# A nanobody on the helix and strands of a DUF4312 protein

The surface this nanobody covers is a patch where helix meets strand on its target, a DUF4312 family protein from Bacillota. Every structure and binding effect here comes from computation, and none has been measured.

Target sequence: MYKELKHTLSLRGTGESKERAFNDVFSQIKPLVAKTFSNIVLQIEPQEVEVVSAIETSYTEKFLGILFPRKRIRYDIAVNITVRLRMIDMTEIQFEKRNEELSTVQRVLRMQ

Starting nanobody: DVQLVESGGGLVQAGGSLGLSCAASGTNSFTLRVGWYRQAPGKQREMVATSWFGFPPKYADSAKGRFTISRDNAKNTVYLQMNSLKPEDTAVYYCNYLLDLPAGRLENYWGQGTQVTVSS

Numbering runs sequentially along each chain, without an antibody scheme. The target's helical side presents E19, F22, N23, F26 and I29, and its strand side includes I44 through V49, plus V51 and A54. Mutations are always in the binder, and each candidate is compared with the parent sequence, the best design so far.

## The edges of the patch

With F55M+L106M, is binding tightened or loosened?

Result: Predicted to loosen sharply. In the parent, F55 lies against target F26, I29 and P46, and L106 against target V49 and V51. Flexible methionines may fill these spots less well, but the model cannot place the candidate reliably.

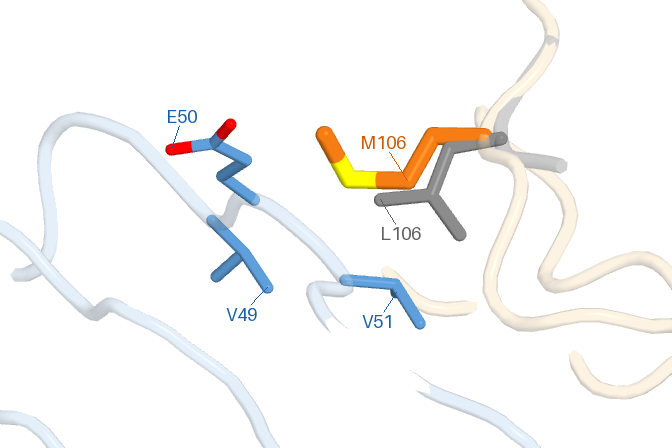
L106M near target V49, E50 and V51, overlaid on the parent's pose, with the old side chain gray, the new one orange and target residues blue. Only one of the repeated predictions is pictured each time, with dashes for its possible hydrogen bonds; the text follows the consensus of the predictions, so the two can differ.

Is F30L+F55V+L101P likely to gain or lose affinity?

Result: A large loss is predicted. F30 covers target E19 and F22, while L101 only grazes target K18. No convincing complex emerges, perhaps because two rings shrink or because proline constrains CDR3.

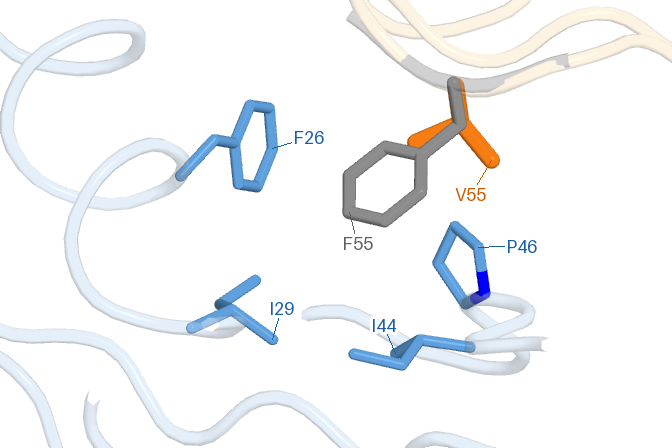
F55V overlaid on the parent's pose, with target F26, I29, I44 and P46.

Would you expect K58N+D100E+L106F to help the binder engage?

Result: No, it should hinder engagement. The mutations remove K58's salt bridge to target E45, lengthen the acid beside target F22 and add bulk at target V49 and V51. The pose is too uncertain to tell which matters.

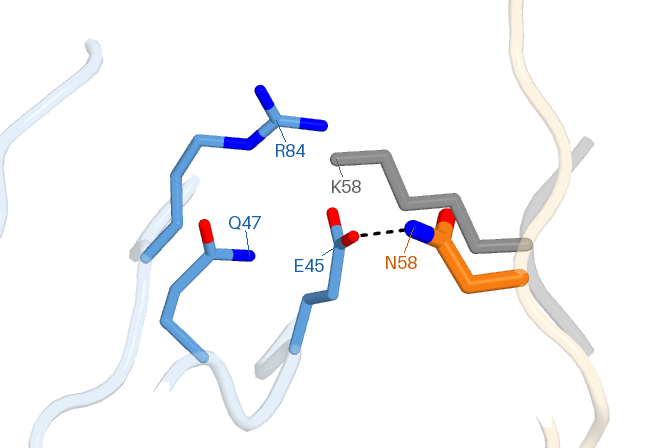
K58N with target E45, Q47 and R84.

## Around target F22 and F26

Does L32F+D100Y tighten or loosen binding?

Result: Tightened, by the look of the model. F32 keeps the leucine's contacts with target F22, F26 and V49 and reaches target V51. Y100 stays on target F22 and also reaches V51, which binder L106 stops touching. Rings plausibly suit this greasy surface better than leucine and a charged aspartate, though neither is tested alone. Both enter the parent sequence.

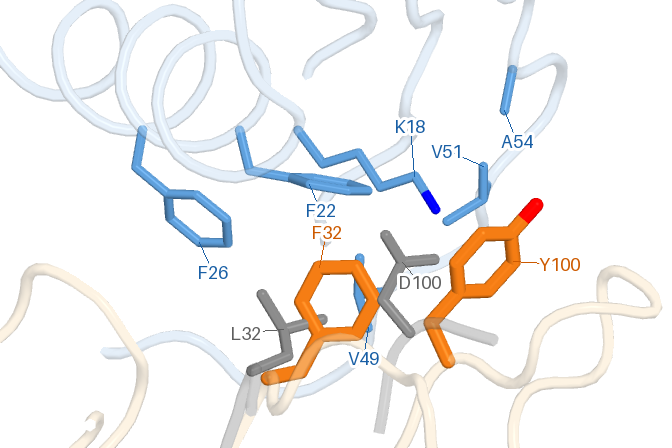
L32F+D100Y with target K18, F22, F26, V49, V51 and A54.

Should F32Y+F53Y+Y100H gain or lose affinity?

Result: It is expected to lose a great deal, and its placement is unclear. F53 normally rests on target N23 and F26. All three replacements are more polar, and burying polar groups without partners may be costly.

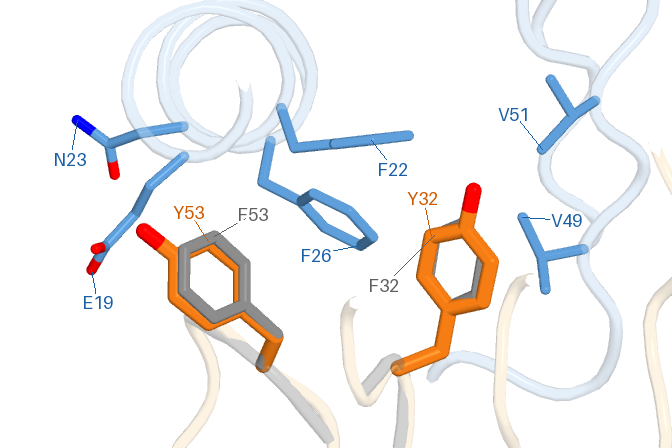
F32Y+F53Y overlaid on the parent's pose, with target E19, F22, N23, F26, V49 and V51.

Would W52D+F53N help engagement?

Result: No, it should hinder it badly. W52 spans target P46 through V49 and hydrogen bonds to the P46 backbone. No dependable pose remains, probably because small polar groups cannot replace the two rings.

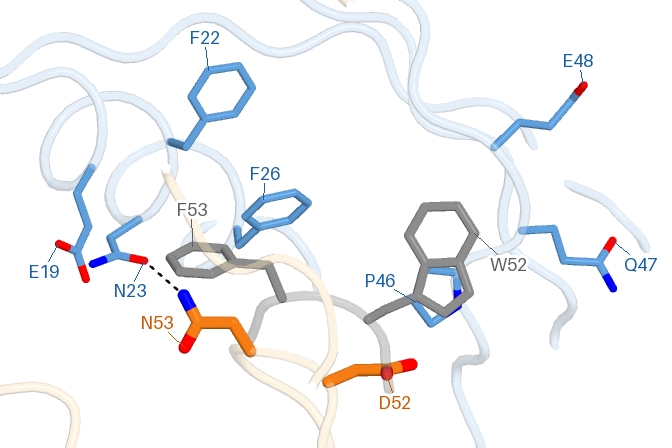
W52D+F53N with target E19, F22, N23, F26, P46, Q47 and E48.

With W52M+F55Y, is binding tighter or looser?

Result: Much looser in the prediction, with no settled pose. Methionine lacks tryptophan's broad face and ring NH, while tyrosine brings a hydroxyl toward target F26, I29, I44 and P46. Either could be responsible.

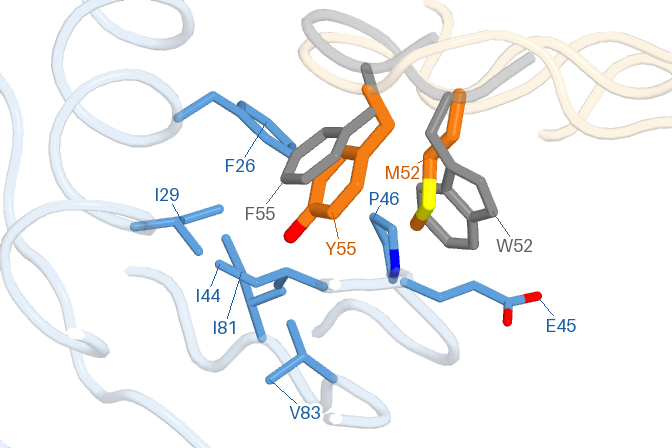
W52M+F55Y overlaid on the parent's pose, with target F26, I29, I44, E45, P46, I81 and V83.

## Along the strands, from target I44 to A54

Is V34A+L106V likely to gain or lose affinity?

Result: Likely to gain. L106 touches target V49, whereas the shorter V106 settles on target V51, a natural nonpolar pairing. Position 34 makes no lasting contact before or after, so any effect there is presumably indirect. Both mutations carry forward.

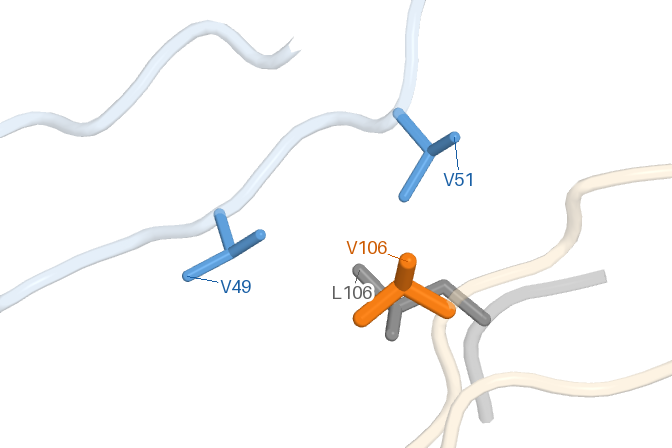
L106V with target V49 and V51.

Would you expect F55Y+Y100L to help?

Result: No, a steep decline is predicted. Y55 keeps target F26, I29 and P46 but loses I44, and L100 touches target F22 and V51 just as tyrosine does. Such a small change in contacts does not fully explain the drop.

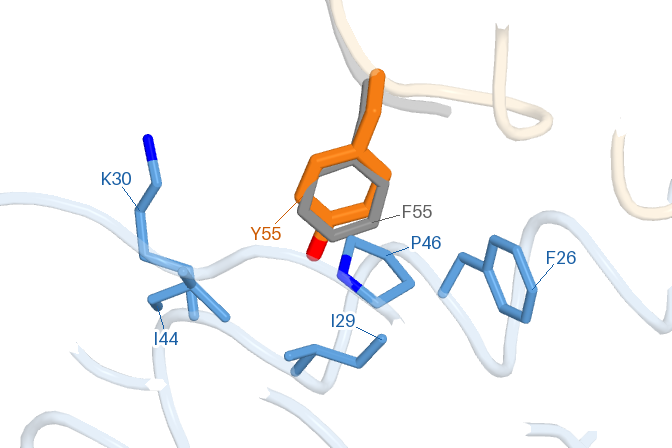
F55Y with target F26, I29, K30, I44 and P46.

Does W52V+F55Y tighten or loosen binding?

Result: It loosens the modelled binding greatly, leaving no trustworthy pose. Valine is probably too short to follow the target strand as W52 does, and position 55 again carries a hydroxyl into nonpolar surroundings.

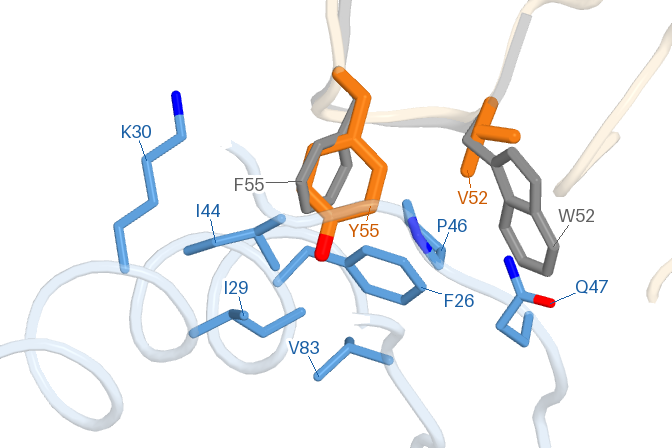
W52V+F55Y overlaid on the parent's pose, with target F26, I29, K30, I44, P46, Q47 and V83.

Should K58T+Y100F+G104A gain or lose affinity?

Result: A gain is expected. F100 keeps target F22 and V51 and adds A54, while A104 presses on target V51, which glycine only brushes. T58 gives up the salt bridge to target E45, but also removes a positive charge near target R84. Fuller nonpolar coverage may explain the gain, though the credit cannot be divided. All three join the parent sequence.

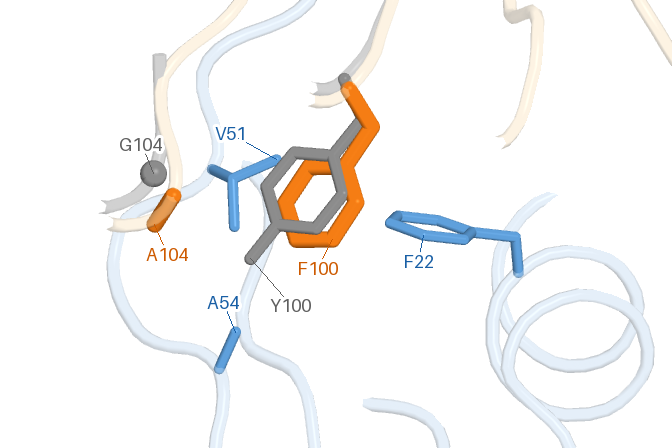
Y100F+G104A with target F22, V51 and A54.

Would F32I+V106A help the binder engage?

Result: No, it should hinder it considerably. I32 holds target F22 and V49 but loses F26, and A106 only skims target V49 and V51. New contacts from T58 to target E45 and from A104 to target S53 apparently cannot offset the thinner packing.

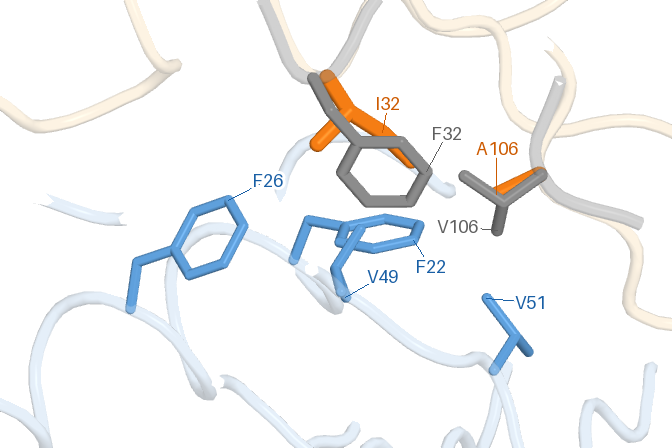
F32I+V106A with target F22, F26, V49 and V51.

## The binder's rings across helix and strand

With F30W+W52Y, is binding tightened or loosened?

Result: Predicted to loosen sharply, with the pose in doubt. The ring over target E19 and F22 grows, and the one along target P46 to V49 shrinks. Both stay aromatic, which suggests that shape matters too.

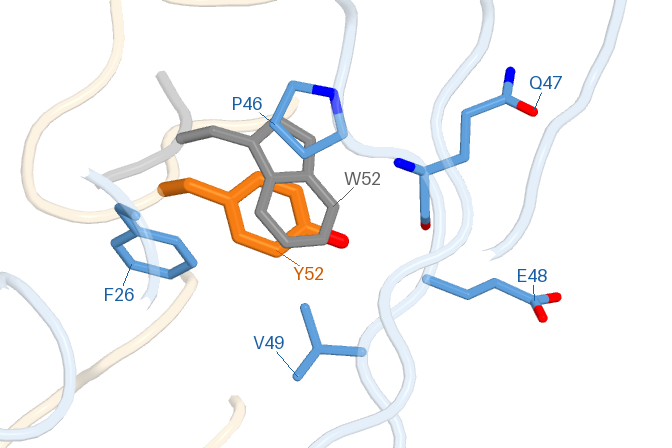
W52Y with target F26, P46, Q47, E48 and V49.

Is F55L+L98D likely to gain or lose affinity?

Result: Likely to lose heavily. Leucine offers less surface than F55 to target F26, I29, I44 and P46, and aspartate puts a charge where L98 grazes target V49. Without a reliable pose, both explanations are tentative.

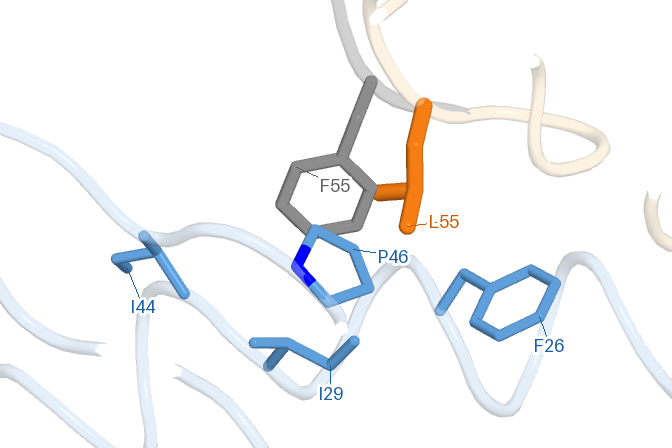
F55L with target F26, I29, I44 and P46.

Would you expect F30Y+F32Y to help?

Result: No, engagement should suffer greatly, and the model finds no clear placement. Both parent rings touch target F22, and the only additions are hydroxyls, which may crowd the site or go without hydrogen bond partners.

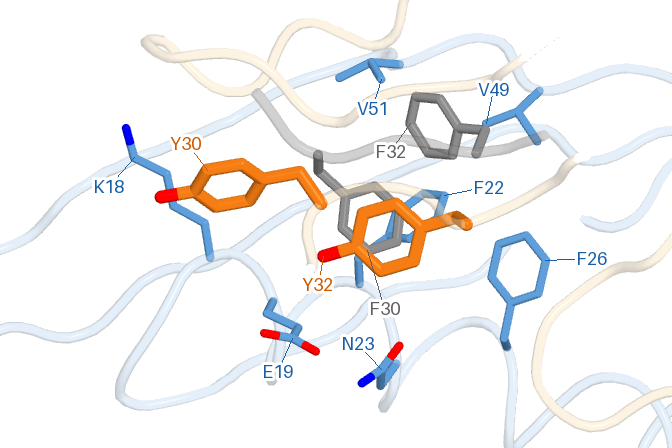
F30Y+F32Y with target K18, E19, F22, N23, F26, V49 and V51.

Does F53W+L98T tighten or loosen binding?

Result: Computed binding is far looser, and the pose is unresolved. Tryptophan may fit poorly where F53 meets target N23 and F26, or threonine may unsettle CDR3 near target V49.

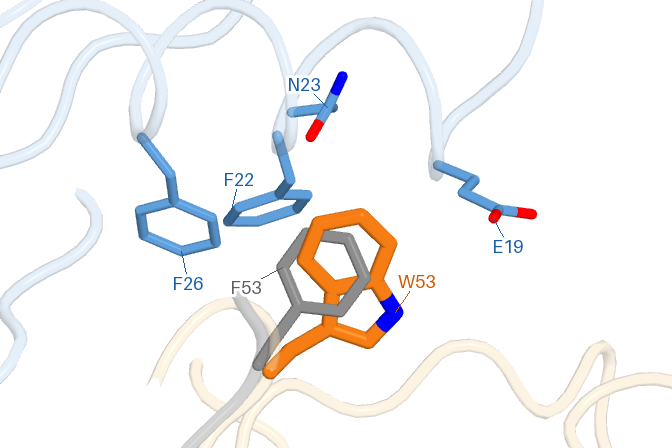
F53W with target E19, F22, N23 and F26.

Should F55W+V106N gain or lose affinity?

Result: A large loss is expected. W55 hydrogen bonds to the backbone of target I44 but leaves target F26, and N106 trades packing on target V51 for a hydrogen bond to the V49 backbone. Nearby, binder F53 shifts from target F26 to F22, W52 picks up target F26, and F32 reaches target V51. The new bonds seem not to repay the rearranged packing.

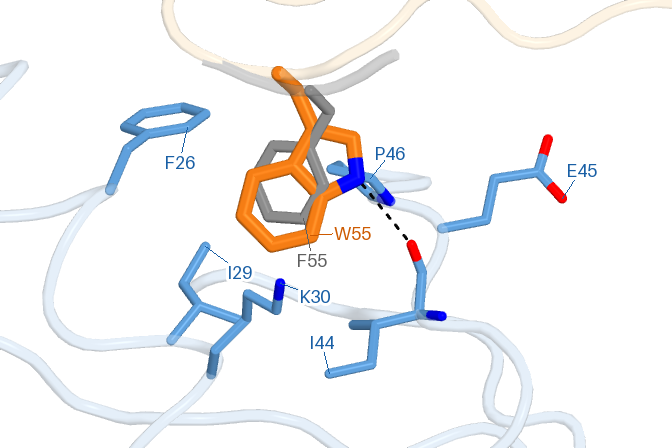
F55W with target F26, I29, K30, I44, E45 and P46.

Would W52D+F100M help engagement?

Result: No, it should hinder it severely. The rings covering target P46 to V49 and target F22, V51 and A54 both go. No firm pose forms, and an aspartate near target E48 may add repulsion.

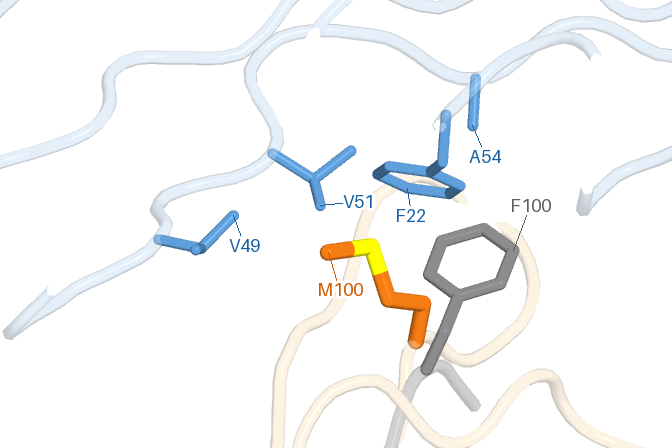
F100M with target F22, V49, V51 and A54.

With F30E+F100Y, is binding tighter or looser?

Result: Much looser, the model suggests, with no credible pose. Tyrosine at 100 works in earlier parents, so suspicion falls mainly on E30, which replaces a ring on target F22 with a negative charge beside target E19.

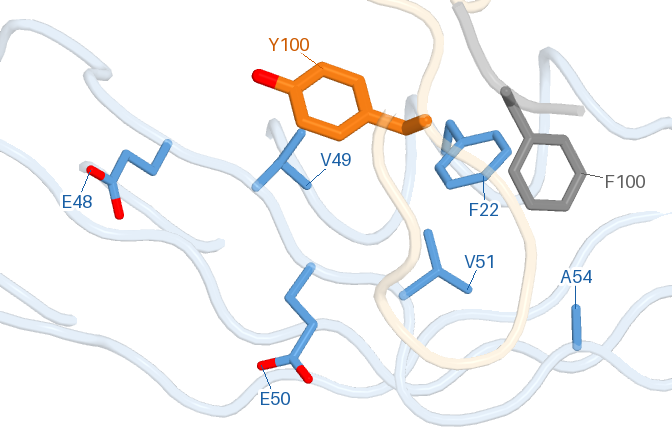
F100Y overlaid on the parent's pose, with target F22, E48, V49, E50, V51 and A54.

## The whole interface

The best design comes from the K58T+Y100F+G104A candidate and differs from the start by L32F+V34A+K58T+D100F+G104A+L106V. It is predicted to bind far better than the starting nanobody, with moderate confidence in the modelled interface.

Final sequence: DVQLVESGGGLVQAGGSLGLSCAASGTNSFTFRAGWYRQAPGKQREMVATSWFGFPPTYADSAKGRFTISRDNAKNTVYLQMNSLKPEDTAVYYCNYLLFLPAARVENYWGQGTQVTVSS

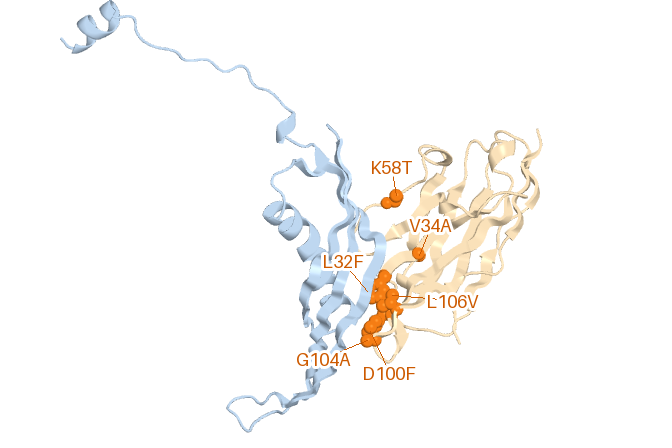
The final complex, with the target pale blue, the binder pale orange and side chains that differ from the start as orange spheres.

The predictions favor broad, closely fitted nonpolar coverage. On the binder, that means phenylalanines at 30, 32, 53 and 55 over the helical face around target F22 and F26, and tryptophan at 52 along the strand, bonded to the target P46 backbone. CDR3 does best with a ring at 100 bridging target F22 and V51, and compact A104 and V106 against target V51. The salt bridge to target E45 appears dispensable.

The predictions disfavor charged or polar replacements for these rings, with tyrosine at 100 a tolerated exception. They also disfavor resizing the rings and trading packing for hydrogen bonds. Because every candidate combines mutations, these preferences describe combinations more securely than any single position.